Interviewer: The target is a cupin domain-containing protein from a Deltaproteobacteria bacterium, possibly just one domain of it: MVKYLVEQEVKGDVFPEPFARTIKHLASPQTLGTQKIWLGIDEIQPHNSSNGHAHGGQEEVFFFLSGQGQVKLNEEEIEVGPGYCVFCPMGSFHQVINPGETILRFVAVVSPPFTPEGFGSSHGKTRKG

The starting minibinder has 63 residues: MTQEEMLEVYEELDALDTKKEIKEKAKEKYGLDVKKDMKGNPFLDSLPNSDFALLVAYAISKQ

Folding the sequences together gives this model.
Amino acid sequence: MVKYLVEQEVKGDVFPEPFARTIKHLASPQTLGTQKIWLGIDEIQPHNSSNGHAHGGQEEVFFFLSGQGQVKLNEEEIEVGPGYCVFCPMGSFHQVINPGETILRFVAVVSPPFTPEGFGSSHGKTRKG
Amino acid sequence: MTQEEMLEVYEELDALDTKKEIKEKAKEKYGLDVKKDMKGNPFLDSLPNSDFALLVAYAISKQ
């Protein structure tokens, strides 16, 4: 039996300001039963961002679908928009920022998936802030 | 609770090492039982710790 879901039918996790975004879980151990990958849709509201963090045991890829924004990766920052693919190595600090007036929408892929114990926590948070 | 107060709770929870510690602090200090009070979200344990901490702080702020 083919396992699938339709993104438009997925409820997401909705986060409060100043990190207002929706994260939709599409492929994961809890949804489609993947073992080694998590894939979802992230939609960041205008003038919001992700809450920057690092994962010691996971790598992450962003693929941008619509909108314009910025990715902070450690001490570097790049402008992003549709078609950009950004790789965040294990242990990197990353934050996605939407300074604009439209929703910044992208696919996020994480491998391995996060676990209930929370391995790969955000302990790399800097004092700045 | 104000947004500033919620963010202070978030910072406190985000400083902890594990989701288990976050759940324990939420219950002991803030009276929020993640298992009981947030049971409608089956994906909480699949989030990065920072996102988990933020949603827990948000739930605390709405008590």
């Amino acid at each position: 039996m083919v396992k699938y879901l339709v993104e438009q039918e997925v409820k997401g996790d909705v986060f409060p300001e100043p990190f207002a975004r929706t994260i939709k879980h599409l492929a994961s151990p809890q949804t489609l039963g993947t073992q080694k990958i998590w894939l979802g849709i992230d939609e960041i509201q205008p003038h919001n961002s992700s809450n920057g963090h690092a994962h010691g045991g996971q790598e992450e890829v962003f693929f941008f679908l619509s909108g314009q924004g910025q990715v902070k990766l450690n001490e570097e920052e790049i402008e992003v928009g549709p078609g950009y693919c950004v790789f965040c190595p294990m242990g990197s600090f990353h934050q996605v920022i939407n300074p604009g007036e439209t929703i910044l929408r992208f696919v996020a892929v994480v491998s391995p998936p996060f676990t209930p114990e929370g391995f790969g926590s955000s302990h790399g948070k800097t004092r700045k802030g | 609770m104000t947004q500033e107060e919620m963010l202070e709770v978030y910072e406190e929870l985000d400083a902890l090492d594990t989701k288990k510690e976050i759940k324990e602090k939420a219950k002991e200090k803030y009276g929020l039982d993640v298992k009981k009070d947030m049971k409608g979200n089956p994906f909480l344990d699949s989030l990065p710790n920072s996102d988990f901490a933020l949603l827990v702080a948000y739930a605390i702020s709405k008590q």

Where do they meet?

Designer: The binder's helix 1, helix 3 and the loop before helix 3 make most of the contact. They face the target's stretch from D13 to R21, a patch around H25 and Q30, and loops carrying N51, H53 and F114 to G118. Every structure and outcome here comes from computation, with nothing measured.

Interviewer: Take M to V at position 6, in helix 1, where the methionine rests on the target's P16. Is that positive, negative or null for affinity?

Designer: Negative, the model predicts, and it cannot place the variant with confidence. Valine may be too short to reach the proline, and it suits helices less well.

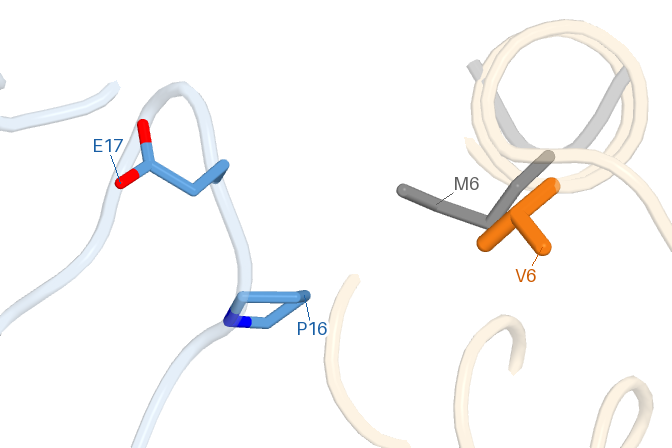
M to V at binder position 6 near target P16 and E17, with the old side chain gray, the new one orange and target residues blue. Only one of the repeated predictions is pictured each time, with dashes for its possible hydrogen bonds; the description keeps to bonds found in a majority of the models.

Interviewer: L54, in helix 3, nestles against the target's F15, P16 and F19. Is L to Y at position 54 predicted to bind more strongly?

Designer: No, it appears to bind more weakly, and no reliable pose emerges. A rigid, hydroxyl-bearing ring probably fits that nonpolar cluster less well than leucine.

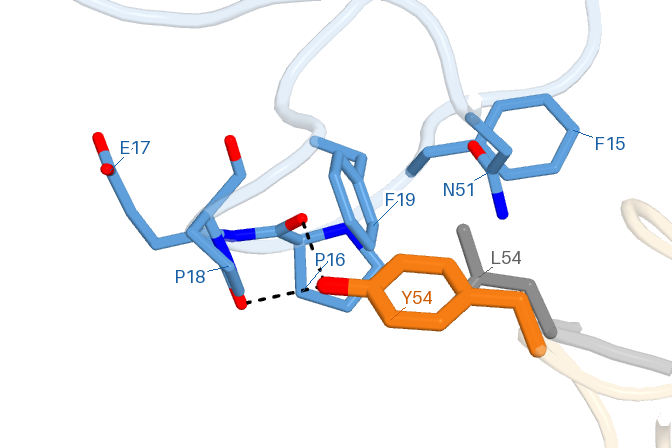
L to Y at binder position 54, with target F15, P16 and F19.

Interviewer: The binder's loop residue F43 touches the target's H25, Q30 and T31. Could F to H at position 43 boost binding?

Designer: Yes, a boost is predicted, and this variant becomes the incumbent, our best so far. Histidine keeps H25 and T31 but leaves Q30, while the binder's K19 gains contact with the target's P16-distant loop at P116. A smaller, polar ring may suit these polar neighbours better.

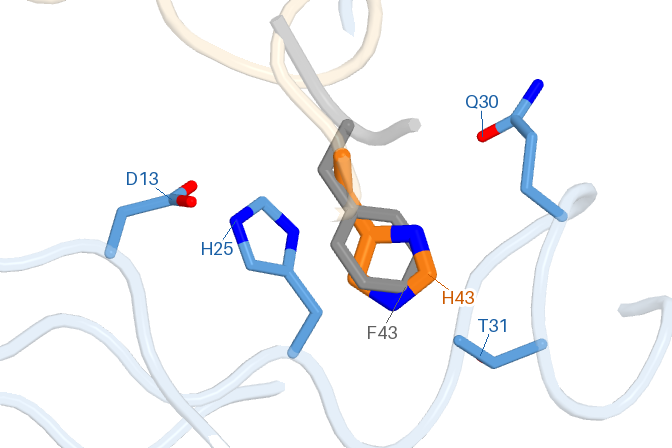
F to H at binder position 43, with target H25, Q30 and T31.

Interviewer: How would you rate M to D at position 6, replacing the methionine on the target's P16?

Designer: Strongly negative in the prediction, with no dependable placement. Aspartate is short, like valine, and may also put an unwelcome charge near the target's E17.

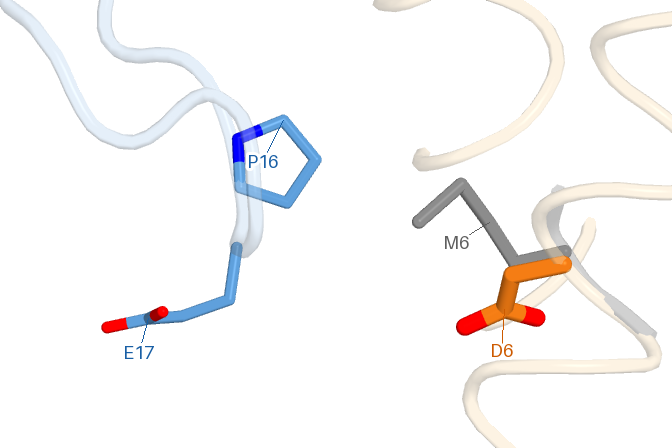
M to D at binder position 6, with target P16 and E17.

Interviewer: In the incumbent, loop residue P48 contacts the target's H53, H55 and F114. Should P to I at position 48 bind more strongly?

Designer: No, predicted binding is much weaker, and the pose is uncertain. A bulky, branched side chain may be hard to accommodate among those rings.

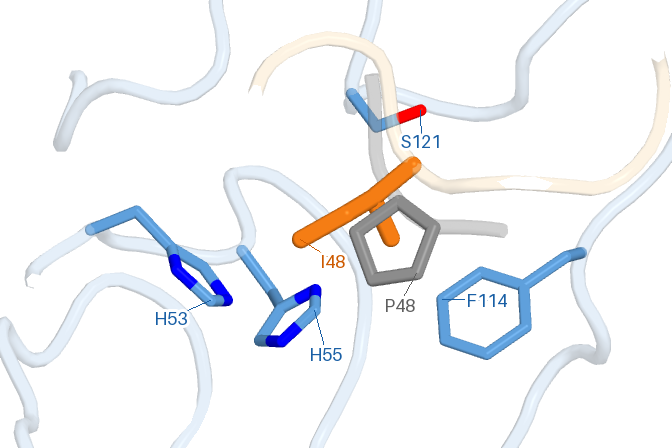
P to I at binder position 48, with target H53, H55 and F114.

Interviewer: The binder's L55, in helix 3, lies against the target's D13 and F15. Could L to A at position 55 help?

Designer: No, it is expected to reduce binding sharply, and the model finds no convincing complex. A lone methyl group presumably leaves much of F15 uncovered.

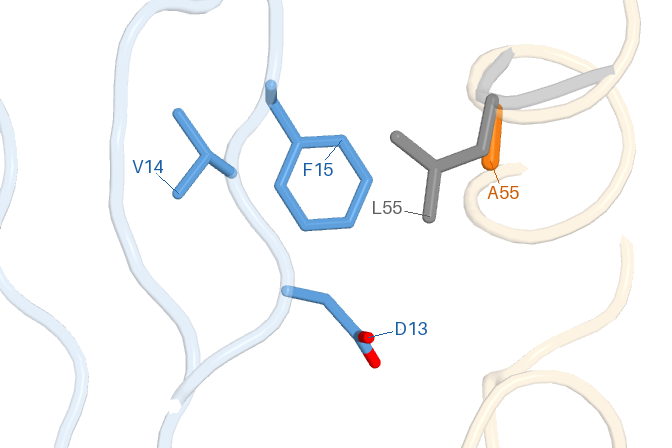
L to A at binder position 55, overlaid on the earlier pose, with target D13, V14 and F15.

Interviewer: Rate V in place of that same leucine on the target's D13 and F15: L to V at position 55.

Designer: Heavily negative, as modelled, again without a trustworthy pose. Being nonpolar seems insufficient; valine has less reach and branches close to the backbone.

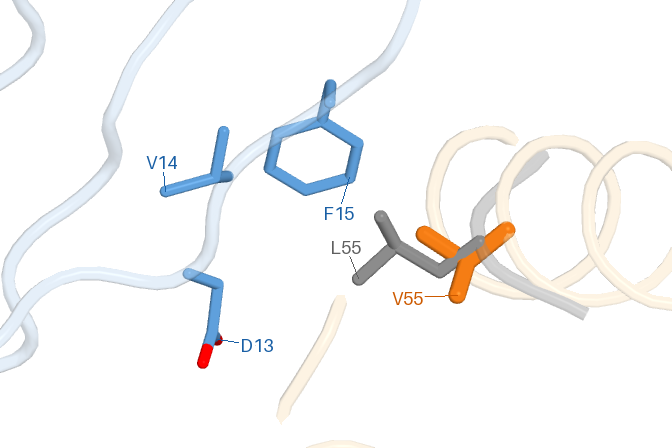
L to V at binder position 55, with target D13, V14 and F15.

Interviewer: The binder's D51, in helix 3, touches the target's F15, forms a salt bridge with R21 and hydrogen-bonds to N51. Is D to L at position 51 predicted to bind more strongly?

Designer: No, far more weakly. Leucine retains only F15. The binder also loses Y10's contact with target N51, K19's with P116 and S46's hydrogen bond to Q30. The likely cost is leaving R21 and N51 without a polar partner here.

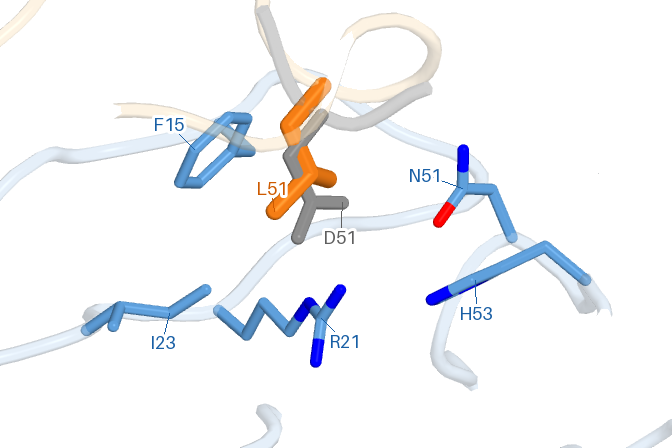
D to L at binder position 51, with target F15, R21 and N51.

Interviewer: Could L to F at position 55 improve on the leucine's fit against the target's D13 and F15?

Designer: No, the model expects a steep drop and cannot settle on a pose. With smaller and larger side chains both faring poorly, leucine's shape seems to matter.

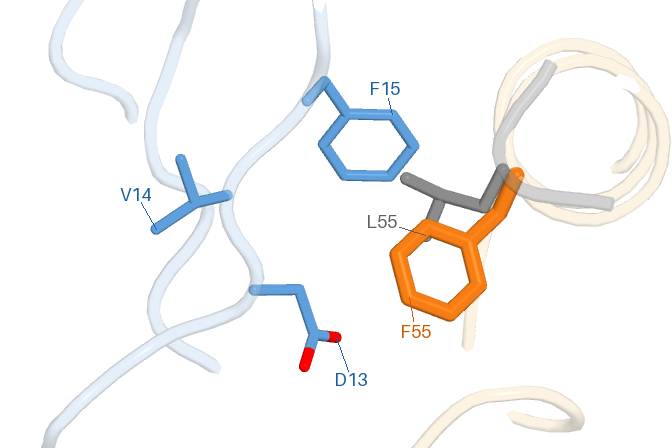
L to F at binder position 55, with target D13, V14 and F15.

Interviewer: How do you rate D to F at position 51, replacing the aspartate that meets the target's F15, R21 and N51?

Designer: Negative, by the prediction. The ring touches the target's F15, R21, I23, N51 and H53, but the salt bridge and hydrogen bond are gone. The binder's Q3, M6 and Y10 also lose contacts with E17, P16 and N51 respectively, suggesting that the bulk displaces helix 1.

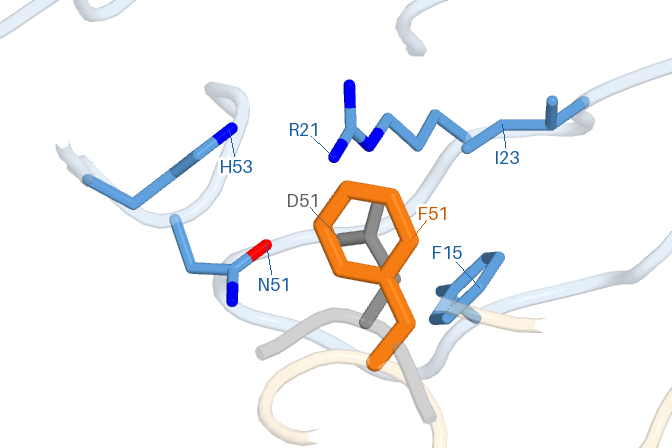
D to F at binder position 51, with target F15, R21, I23, N51 and H53.

Interviewer: Would L to R at position 54, where leucine meets the target's F15, P16 and F19, bind more strongly?

Designer: No, it is predicted to bind much more weakly, with no credible placement. Burying a charge in that nonpolar cluster, near the target's R21, is probably costly.

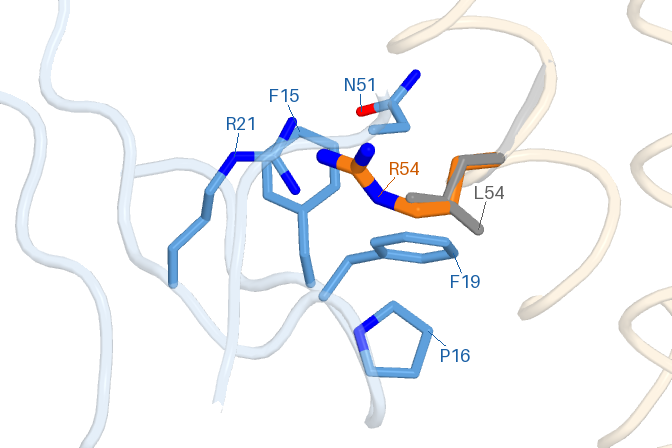
L to R at binder position 54, overlaid on the earlier pose, with target F15, P16, F19 and R21.

Interviewer: Could P to S at position 48, replacing the proline against the target's H53, H55 and F114, boost binding?

Designer: Yes, the predicted boost is large, and this becomes the incumbent. Serine keeps only F114, and the binder's S50 and D51 lose hydrogen bonds to target N51, so the contacts don't explain the gain. Perhaps a small residue lets the loop relax where isoleucine crowds it.

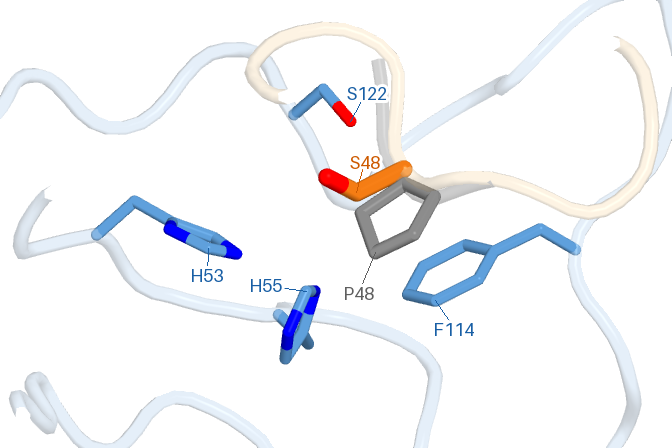
P to S at binder position 48, with target H53, H55 and F114.

Interviewer: Rate two swaps together: Y to K at position 10 and L to N at position 55. The tyrosine, in helix 1, hydrogen-bonds to the target's N51, and the leucine covers D13 and F15.

Designer: Strongly negative, the model says, and the pose is unresolved. The other swaps at 55 make losing leucine a plausible cause, but neither change is isolated.

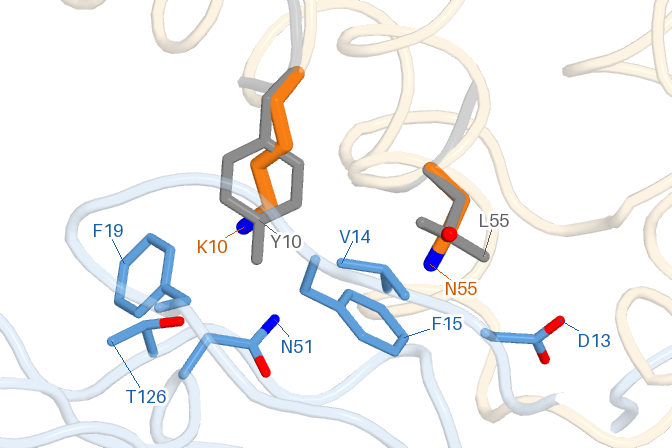
Y to K at binder position 10 and L to N at position 55, overlaid on the earlier pose, with target D13, F15 and N51.

Interviewer: The binder's loop residue S46 hydrogen-bonds to the target's Q30. Is S to Q at position 46 predicted to bind more strongly?

Designer: Yes, it appears to, and it takes over as incumbent. Glutamine lies against Q30 and hydrogen-bonds to its backbone and to the target's S28. The binder's H43 now touches and hydrogen-bonds to Q30 too. The longer amide probably reaches partners that serine cannot.

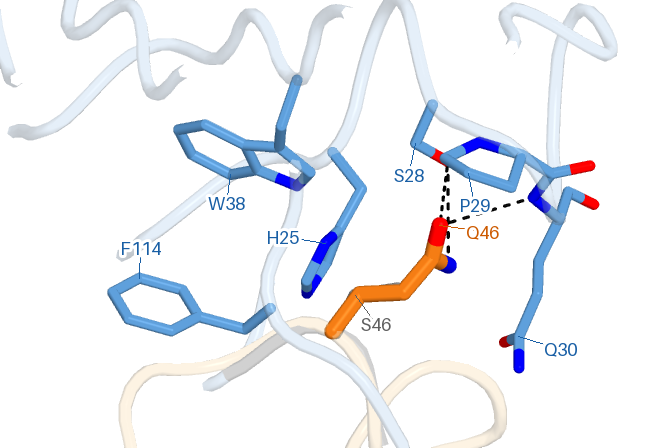
S to Q at binder position 46, with target H25, S28 and Q30.

Interviewer: Could Q to R at position 3, together with D to S at position 51, boost binding? Q3, in helix 1, hydrogen-bonds to the backbone of the target's E17; D51 touches F15 and pairs with R21.

Designer: Yes, a gain is predicted, and both swaps enter the incumbent. Arginine rests against E17, giving up the backbone bond. Serine keeps F15 and hydrogen-bonds to the target's R21 and N51. Contact with that N51 is gained by the binder's L54 and lost by Y10. Neither swap can take sole credit, but the salt bridge seems dispensable when a small polar residue stands in.

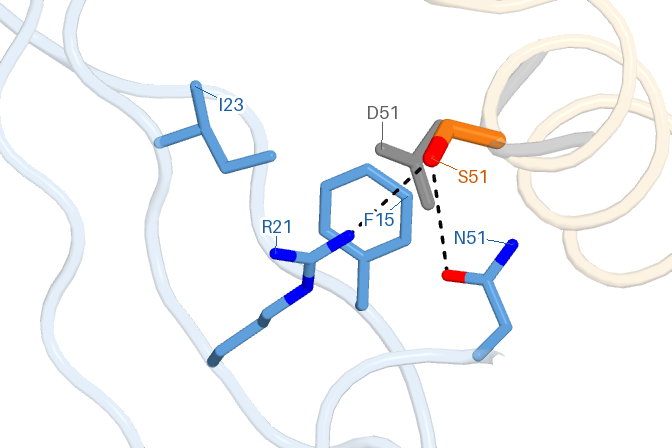
D to S at binder position 51, with target F15, R21 and N51.

Interviewer: Rate D to S at position 14, a helix 1 residue with no lasting target contact.

Designer: Null, by the prediction, so the incumbent stays. Serine makes no lasting contact either, which likely explains it. The binder's K19 picks up the target's E117 without apparent benefit.

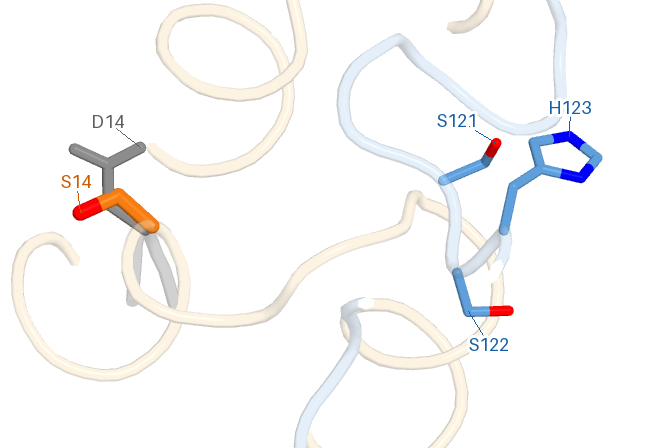
D to S at binder position 14, with target S121, S122 and H123.

Interviewer: L7, in helix 1, leans on the target's P18. Should L to F at position 7 bind more strongly?

Designer: No, modelled binding is far weaker, and the placement is doubtful. Aromatic rings often stack well on proline, but this one may lack room.

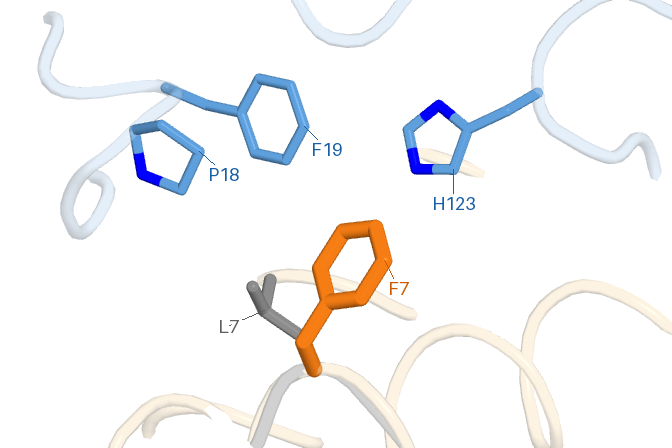
L to F at binder position 7, overlaid on the earlier pose, with target P18 and F19.

Interviewer: Which design comes out best overall?

Designer: The one carrying R3, H43, Q46, S48 and S51, with a confidently modelled interface and far better predicted binding than the start: MTREEMLEVYEELDALDTKKEIKEKAKEKYGLDVKKDMKGNPHLDQLSNSSFALLVAYAISKQ

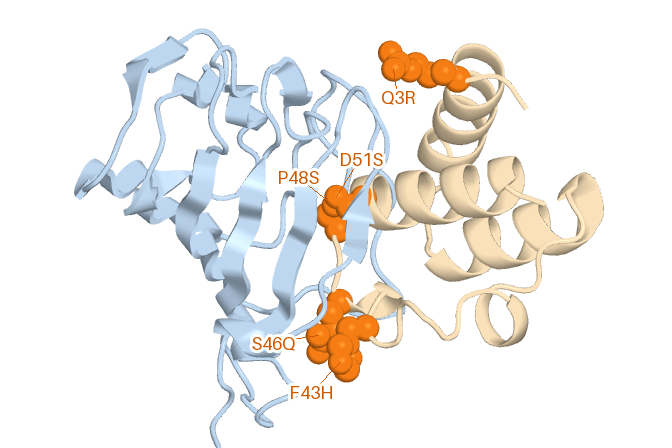
The final complex, with the target pale blue, the binder pale orange and side chains that differ from the start as orange spheres.

Interviewer: What does this target want from a binder?

Designer: The predictions favor keeping the nonpolar cover over the target's F15 to F19: binder M6 on P16, L7 on P18, L54 among F15, P16 and F19, and L55 on F15. Every replacement tried at those positions is predicted to weaken binding, whether shorter, aromatic or charged.

Beside that core, they favor polar side chains: histidine at 43 and glutamine at 46 for the target's H25, S28 and Q30, and a small serine at 48 by F114. Binder position 51 appears to want a compact hydrogen-bonding partner for the target's R21 and N51, with serine supported only alongside arginine at 3. They argue against bulky nonpolar residues at 48 or 51, even one that touches more of the target.